Scientist: The target is a DUF2007 domain-containing protein from an Acidobacteriota bacterium.

Target sequence: MVNPEMTPILKTNDQGLLAVIESVLKGAEIPYFIRGAEAASLMPVNATIVVPAQFADAAKALLKETQEVHKSAES

Starting antibody, each chain numbered sequentially: VH: QVQLKQSGPGLVQPSQSLSITCTVSGFSLSKIEVHWVRQSPGKGLEWLGVIDNNGNTLYNTPFTSRLSINKDNSKSQVFFKMNSLQSNDTAIYYCARDDDEIDPAFDYWGQGTLVTVSA VL: DILLTQSPVILSVSPGERVSFSCRASQSIFNMLHWYQQRTNGSPRLLIKYASQLASGIPSRFSGSGSGTDFTLSINSVESEDIADYYCQQTLKYPDTFGAGTKLELK

A model of the two together, with the target as the first chain:
């Protein structure tokens, strides 16, 4: 897939959540790009995760599960 | 109705500061990011920076030493301040918001504020 | 920074003609490219997001295509209200960048 149609699935400035989500997407072999990753590693600014449209539903399902676990770990 | 209204035009002397207030309606600053873009004959449309839903900011590198963006969520206002203006800072300054759905495109823009820096 | 090169600088057409605007990126930006219209004395208006998605309220005569480095905005039948400047914007990497614009004018 040379130039996939990317779609945004999450925007967040929570760097802990970003790290977990990146690991989950890599483990599921879902391609992704993070807009603002460099700035977000140095500053608490939003990053946007984009994935190819064909993986959007699978990625959103994984993110929903990941966000529930991450939210519970913080409480 | 989504709307961004900017404070009026400005004539600025060299080395002075510029302040623009962007007053928003139809959406919450606690959820939506606001960007600043200027438009000049020399450089066209130029992204200046963003203030996110949490109040954090990111500035385009040439402006980091002289640009400050702040907001007051309860008043629905975003404040743009730029110091040490020179003649090449003459431009129309816009506030704009991200699309309501996590899209980075700017779906609504303010009317623009013409800023003239006398030579 | 990612450079966007728009061509031509000026397009002169008659009403009813099809017109196409080019935007070329200095590196692949996938489909992270958006198009704006700016009429005289107006603010930019979002036309197309993600290279090909029509923004809310935009007439269907507007369309966008492309991915990677080469992108096209098209108007399939130009109307007098379409006289404006047209800009592309990339949002893959900060800082966001814009093309220099293409002016659409009537013959």
């Amino acid at each position: 897939m040379v130039n996939p149609e990317m779609t945004p699935i999450l925007k967040t400035n929570d760097q802990g959540l970003l790290a977990v989500i990146e690991s989950v997407l890599k483990g599921a072999e879902i391609p992704y790009f993070i807009r603002g990753a460099e700035a977000a590693s140095l500053m608490p600014v939003n990053a946007t995760i984009v994935v190819p449209a064909q993986f959007a539903d699978a990625a959103k399902a994984l993110l929903k599960e990941t966000q529930e676990v991450h939210k519970s770990a913080e409480s | 109705q989504v709307q961004l209204k900017q404070s009026g035009p400005g004539l600025v002397q060299p080395s002075q500061s510029l302040s623009i207030t962007c007053t928003v309606s139809g959406f919450s600053l606690s959820k939506i990011e606001v960007h600043w873009v200027r438009q000049s004959p020399g450089k066209g449309l130029e992204w200046l920076g963003v203030i996110d839903n949490n109040g954090n900011t990111l500035y385009n590198t040439p402006f980091t030493s002289r640009l400050s963006i702040n907001k007051d969520n309860s008043k629905s206002q975003v404040f743009f301040k730029m110091n040490s203006l020179q003649s090449n800072d003459t431009a129309i300054y816009y506030c704009a918001r991200d699309d309501d759905e996590i899209d980075p495109a700017f779906d609504y823009w303010g009317q623009g504020t013409l800023v003239t820096v006398s030579a | 920074d990612i450079l966007l090169t728009q061509s031509p600088v000026i397009l002169s057409v008659s009403p009813g003609e099809r017109v196409s605007f080019s935007c070329r990126a200095s590196q692949s930006i996938f489909n992270m490219l958006h198009w704006y219209q700016q009429r005289t004395n107006g603010s930019p208006r979002l036309l197309i997001k993600y290279a090909s998605q029509l923004a809310s309220g935009i007439p269907s005569r507007f369309s966008g295509s492309g991915s990677g480095t080469d992108f096209t905005l098209s108007i399939n039948s130009v109307e007098s209200e379409d006289i404006a400047d047209y800009y592309c914007q990339q949002t893959l990497k900060y800082p966001d960048t814009f093309g220099a614009g293409t002016k659409l004018e009537l013959k």

Colleague: All structures and shifts in binding here are computed, not measured.

Scientist: What does heavy Ile102Val + light Leu92Phe do?

Colleague: It is predicted to bind more weakly. Heavy Ile102, in CDR-H3, lies along target strand residues Pro8 through Lys11, and the shorter valine misses Lys11. Light Phe92 meets target Phe33 as leucine did, but neighbouring light Lys93 loses that ring.

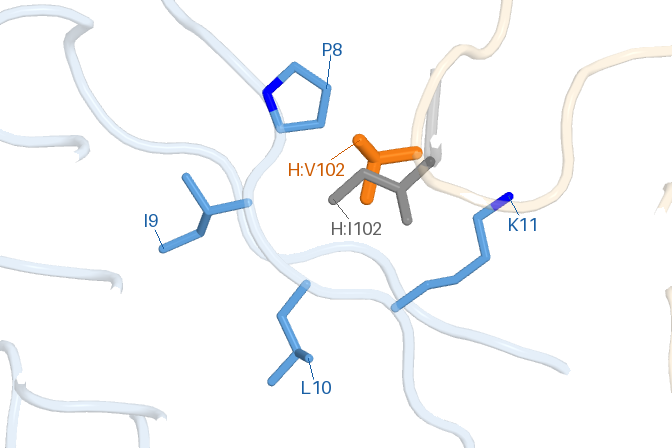
Heavy Ile102Val beside target Pro8 through Lys11, with the old side chain gray, the new one orange and target residues blue. Throughout, dashed lines are the polar contacts of just the one model drawn; the text follows the consensus of the predictions, so the two can differ.

Scientist: And light Asn31Val + Tyr94Asp?

Colleague: That mutant is far less likely to bind, by the model, and cannot be placed reliably. Light Asn31 in CDR-L1 hydrogen-bonds to the target Met6 backbone, while light Tyr94 in CDR-L3 bonds to target Arg35 and rests against Gly36. Valine's side chain cannot hydrogen-bond and aspartate has no ring, so either could matter.

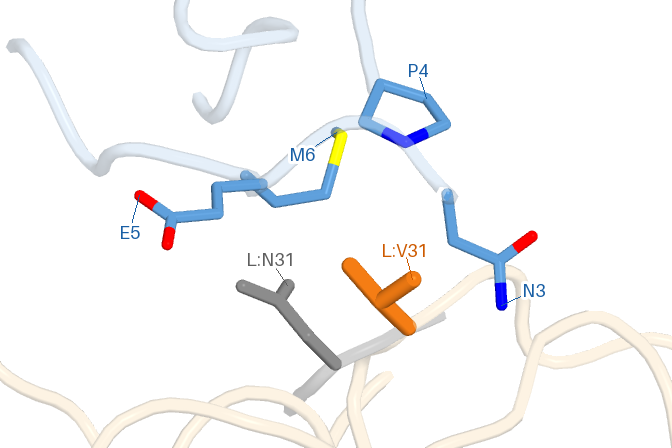
Light Asn31Val with target Asn3, Pro4, Glu5 and Met6.

Scientist: What about heavy Asn53Lys + Asn54Ile, in CDR-H2?

Colleague: They are expected to reduce affinity. The original asparagines hydrogen-bond to target loop residues Asn46 and Asn13, respectively. Losing those polar pairings may be the cost, though the mutant's pose is too uncertain to tell.

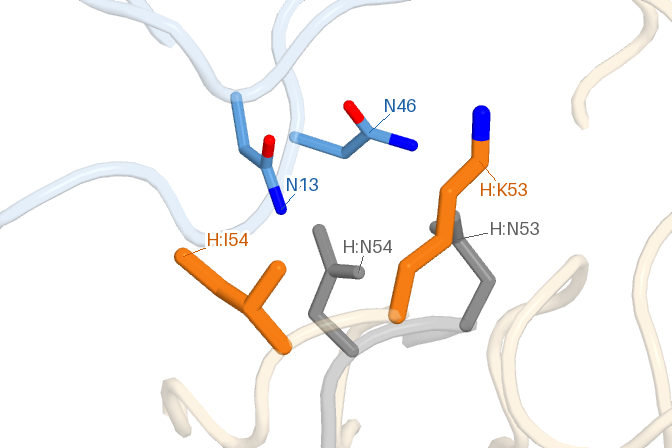
Heavy Asn53Lys and Asn54Ile near target Asn13 and Asn46.

Scientist: Next is heavy Asp52Ser + light Asp96Ser.

Colleague: Weaker binding is predicted. Heavy Asp52 leans on target Asn46, and serine gains hydrogen bonds there and to Asn13. But light position 96 forfeits its salt bridge to target Arg35, and heavy Glu33 loses its own to target Lys11. The charge pairs seem worth more than the new bonds.

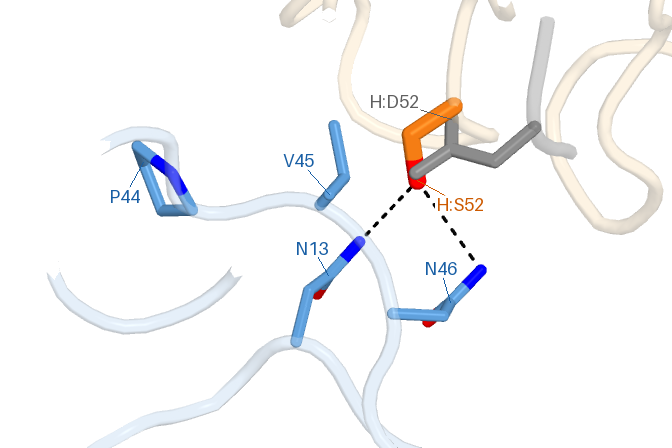
Heavy Asp52Ser among target Asn13, Pro44, Val45 and Asn46.

Scientist: How does heavy His35Trp + Asp52Tyr fare?

Colleague: Predicted affinity is about unchanged, so the incumbent stays. The tryptophan only grazes target Arg35, like the histidine. The tyrosine adds contact with target Val45, while light Phe30 loses target Phe33, perhaps an even trade.

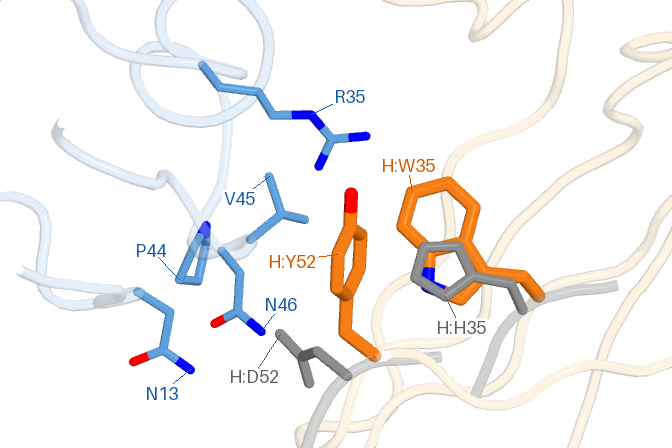
Heavy His35Trp and Asp52Tyr with target Arg35, Val45 and Asn46.

Scientist: Take heavy Asn56Leu + light Leu92Lys.

Colleague: The model makes this mutant less likely to bind. Heavy Leu56 still touches target Pro44 but cannot make asparagine's hydrogen bond to its backbone. Light Lys92 keeps contact with target Phe33, though a charge may suit that ring less well.

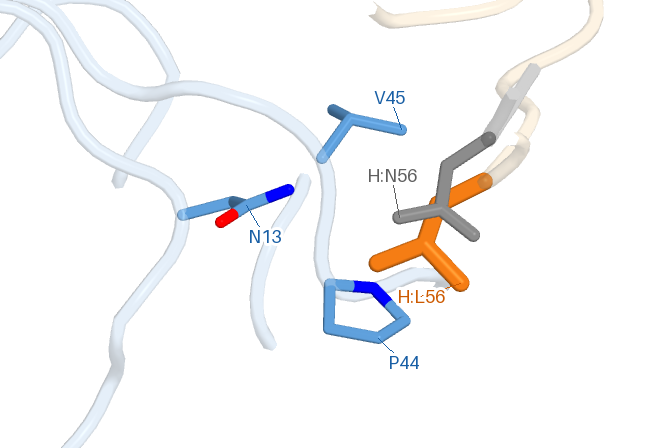
Heavy Asn56Leu beside target Asn13, Pro44 and Val45.

Scientist: And light Asn31Ser + Tyr94Ile?

Colleague: Affinity is expected to fall. Serine hardly reaches target Met6 and loses the backbone bond, while isoleucine keeps target Gly36 but lets go of Arg35. Light Ser28 and Phe30 also lose target Asn3 and Pro4, suggesting a looser hold on the N-terminus.

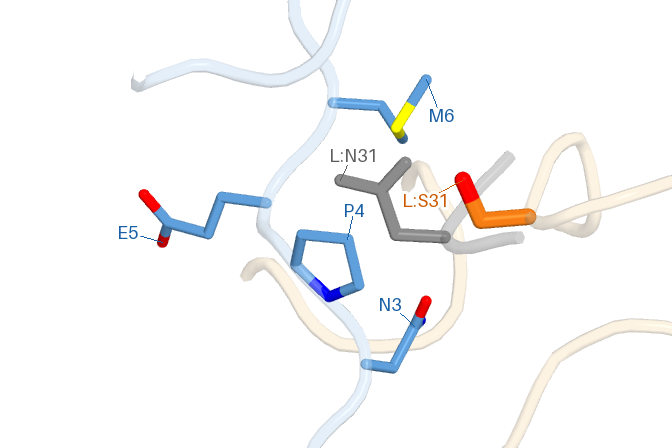
Light Asn31Ser facing target Asn3 through Met6.

Scientist: What happens with heavy Asn54Ser + Glu101Trp?

Colleague: It is predicted to bind more tightly and becomes the incumbent. Serine preserves the hydrogen bond to target Asn13. Heavy Glu101 had no stable partner, whereas tryptophan lies against target Lys11 and bonds to it through its own backbone. That may explain the gain, though neither change appears alone.

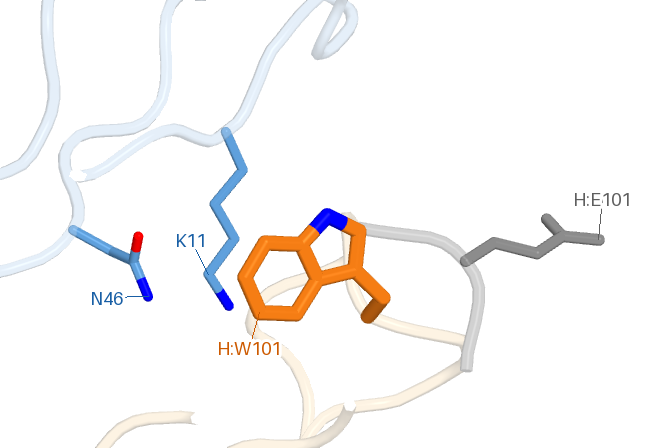
Heavy Glu101Trp near target Lys11 and Asn46, with the old binder overlaid on the new pose.

Scientist: From there, heavy Ser54Tyr + light Tyr50Thr?

Colleague: This pair is expected to reduce affinity. Heavy Tyr54 touches target Asn13 without serine's hydrogen bond. In CDR-L2, light Tyr50 covered target Pro8, a favorable pairing of rings that threonine cannot reproduce.

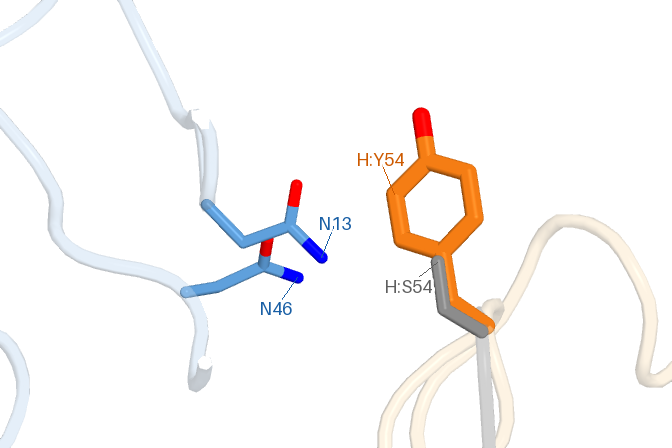
Heavy Ser54Tyr with target Asn13 and Asn46.

Scientist: What of heavy His35Tyr + Leu58Met?

Colleague: The model sees no real difference in binding, and the incumbent stands. The tyrosine merely brushes target Lys11 and Arg35, and methionine makes less contact with target Ala39 than leucine did. Neither position seems to contribute much.

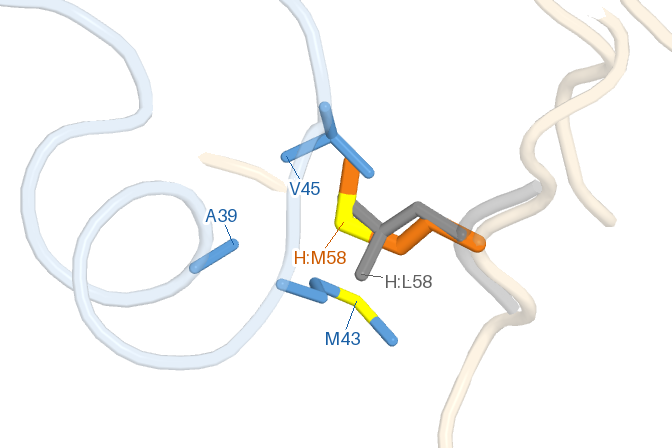
Heavy Leu58Met near target Ala39, Met43 and Val45.

Scientist: Now heavy Glu33Asp + Pro104Ile.

Colleague: These are expected to enhance affinity, and both carry forward. In CDR-H1, the shorter aspartate retains the salt bridge to target Lys11 and the hydrogen bond to Asn46. Isoleucine keeps proline's contact with target Arg35 and also reaches Thr48. Heavy Asp52 gains a bond to the target Asn46 backbone, so the fit seems closer, although heavy Trp101 no longer rests on target Lys11.

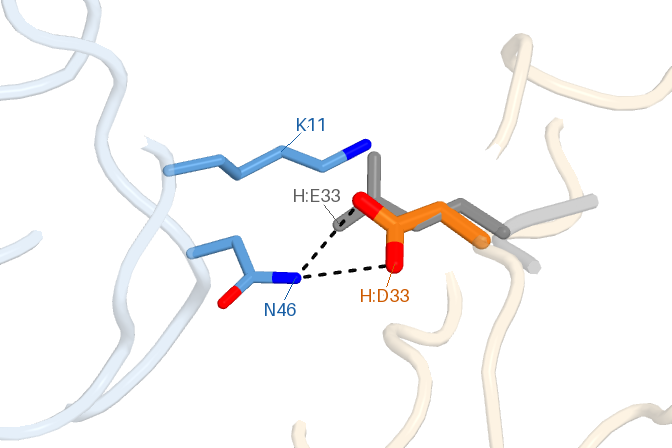
Heavy Glu33Asp with target Lys11 and Asn46.

Scientist: How about heavy Ile102Val + light Phe30Met?

Colleague: Much weaker binding is predicted. Valine holds only target Pro8, giving up Ile9 and Leu10. Methionine keeps target Met6 and Phe33 but loses the phenyl ring's contact with Pro4. Both changes appear to thin the hydrophobic packing.

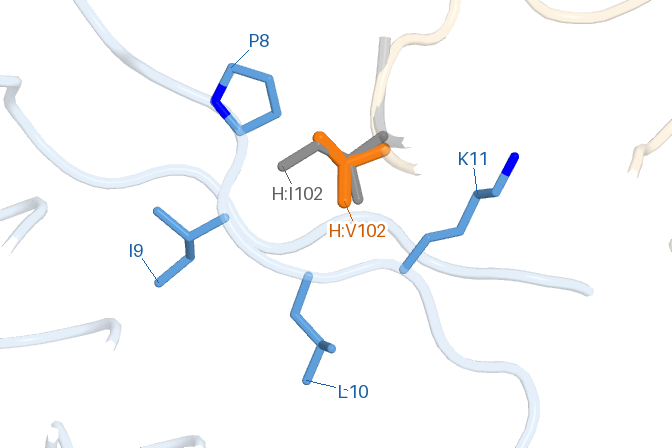
Heavy Ile102Val alongside target Pro8 through Lys11.

Scientist: And light Asn31Val + Tyr94Asp on this incumbent?

Colleague: Again the mutant is far less likely to bind, by the model, with no dependable pose. The heavy-chain gains apparently cannot cover for removing the side chains that held target Met6 and Arg35.

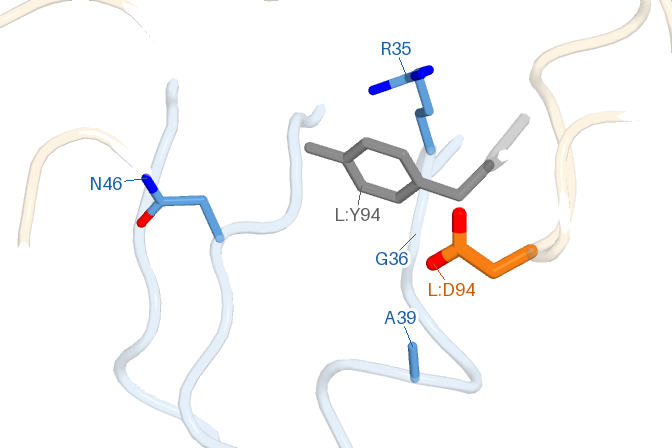
Light Tyr94Asp near target Arg35, Gly36, Ala39 and Asn46.

Scientist: What does heavy Asn53His + Asp98Glu give?

Colleague: It is predicted to bind more weakly. Histidine maintains the bond to target Asn46, and the longer glutamate pairs with target Arg35 as well as Lys11. However, heavy Asp33 loses its bridge to that lysine, so the extra reach may disturb the arrangement of acids around it.

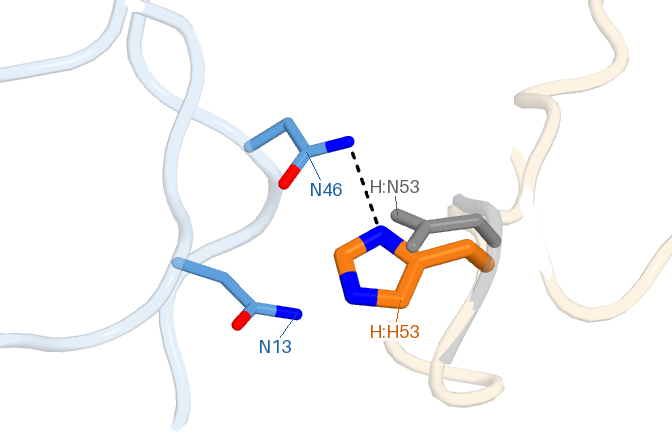
Heavy Asn53His beside target Asn13 and Asn46.

Scientist: Consider heavy Leu58Gly + light Met32Leu.

Colleague: The model finds this more likely to bind, making it the incumbent. Both positions actually lose contact, heavy 58 with target Ala39 and Val45, and light 32 with target Val50. Meanwhile heavy Val50 meets target Val45, and light Lys93 and Tyr94 engage target Glu38. Removing bulk may let the neighbours settle closer.

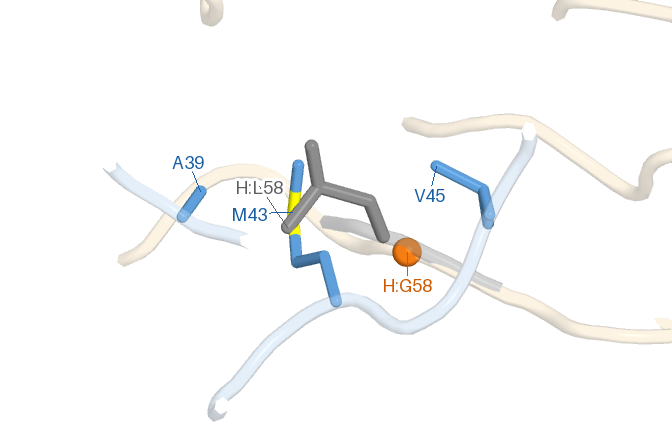
Heavy Leu58Gly with target Ala39, Met43 and Val45.

Scientist: What about heavy Ile102Val + light Phe30Met in that background?

Colleague: They are expected to reduce affinity here too, though less severely. Valine again loses target Ile9 and Leu10, and methionine loses target Pro4. Light Tyr94's new backbone bond to target Glu38 also disappears.

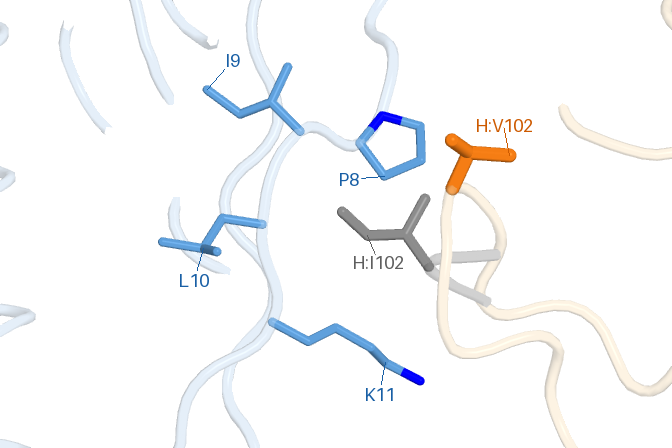
Heavy Ile102Val against target Pro8, Ile9, Leu10 and Lys11.

Scientist: And heavy Asp52Leu + Asp98Glu?

Colleague: Predicted binding is far weaker. Leucine touches target Asn13, Pro44 and Val45 but cannot make aspartate's hydrogen bonds to Asn13 and the Asn46 backbone. Glutamate still pairs with target Lys11, yet heavy Asp33 again loses its bridge. Both polar networks seem to suffer.

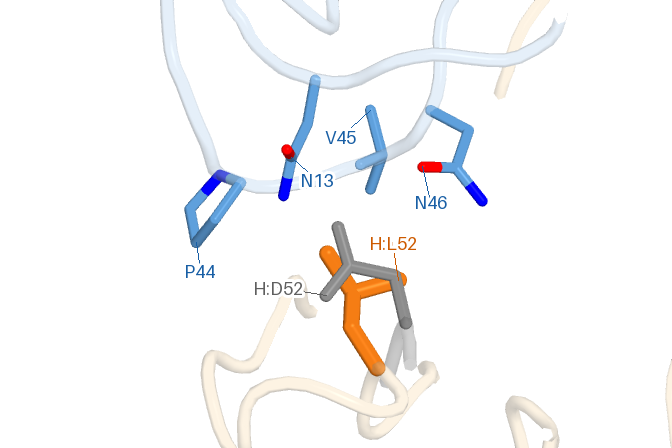
Heavy Asp52Leu among target Asn13, Pro44, Val45 and Asn46.

Scientist: How does heavy Asp33Asn + light Asn31His do?

Colleague: It is expected to reduce affinity sharply, and the pose shifts. Uncharged heavy Asn33 loses the salt bridge to target Lys11 and the bond to Asn46. Light His31 leaves target Glu5 and Met6 and only skims Phe33. New salt bridges from heavy Asp98 and Asp100 apparently do not compensate.

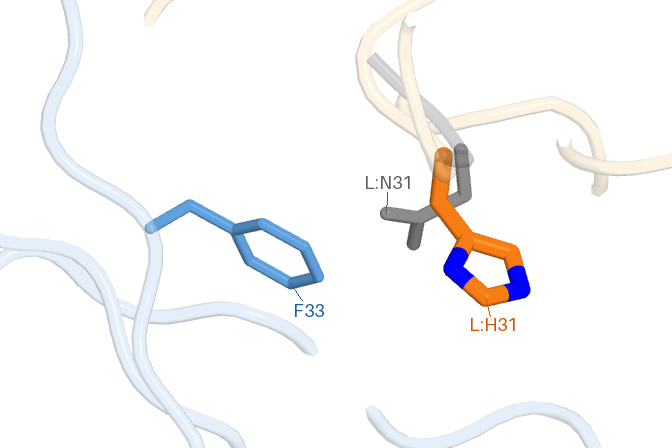
Light Asn31His near target Phe33, with the old binder overlaid on the new pose.

Scientist: Which design comes out best overall?

Colleague: The one carrying heavy Glu33Asp + Asn54Ser + Leu58Gly + Glu101Trp + Pro104Ile and light Met32Leu. It is predicted to bind far more tightly than the start, with moderate confidence in its interface.

Final sequences: VH: QVQLKQSGPGLVQPSQSLSITCTVSGFSLSKIDVHWVRQSPGKGLEWLGVIDNSGNTGYNTPFTSRLSINKDNSKSQVFFKMNSLQSNDTAIYYCARDDDWIDIAFDYWGQGTLVTVSA VL: DILLTQSPVILSVSPGERVSFSCRASQSIFNLLHWYQQRTNGSPRLLIKYASQLASGIPSRFSGSGSGTDFTLSINSVESEDIADYYCQQTLKYPDTFGAGTKLELK

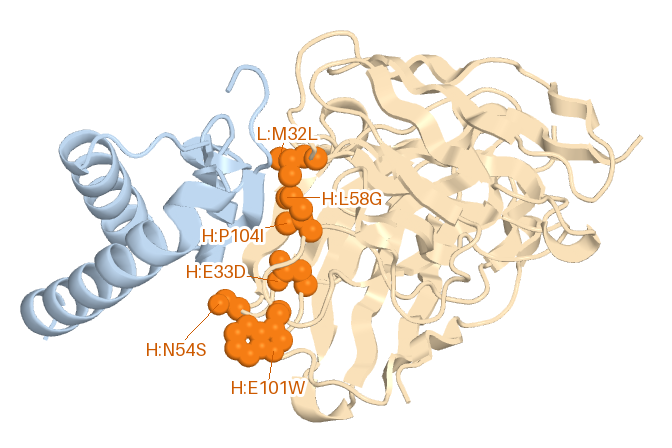
The final complex, with the target pale blue, the binder pale orange and side chains that differ from the start as orange spheres.

Scientist: So what does this target want from a binder?

Colleague: The predictions favor short acids facing its two basic strand residues: heavy Asp33 and Asp98 at target Lys11, and light Asp96 at target Arg35, supported by light Tyr94. They favor compact hydrogen-bonding side chains at heavy 52, 53, 54 and 56 for target Asn13, Pro44 and Asn46, although tyrosine at heavy 52 was tolerated, and asparagine at light 31 for the target Met6 backbone.

For packing, they favor heavy Ile102 along target Pro8 to Leu10, heavy Ile104 by target Arg35 and Thr48, and aromatic light Phe30 and Tyr50 over target Pro4 and Pro8. Heavy 58 seems to need no side chain. Heavy Trp101 arrived with a predicted gain but has no steady contact in the final model.

They argue against neutralizing those acids, lengthening heavy Asp98, shortening heavy Ile102, or trading hydrogen bonds for hydrophobic bulk. Because the changes came in pairs, each single-position preference remains an inference.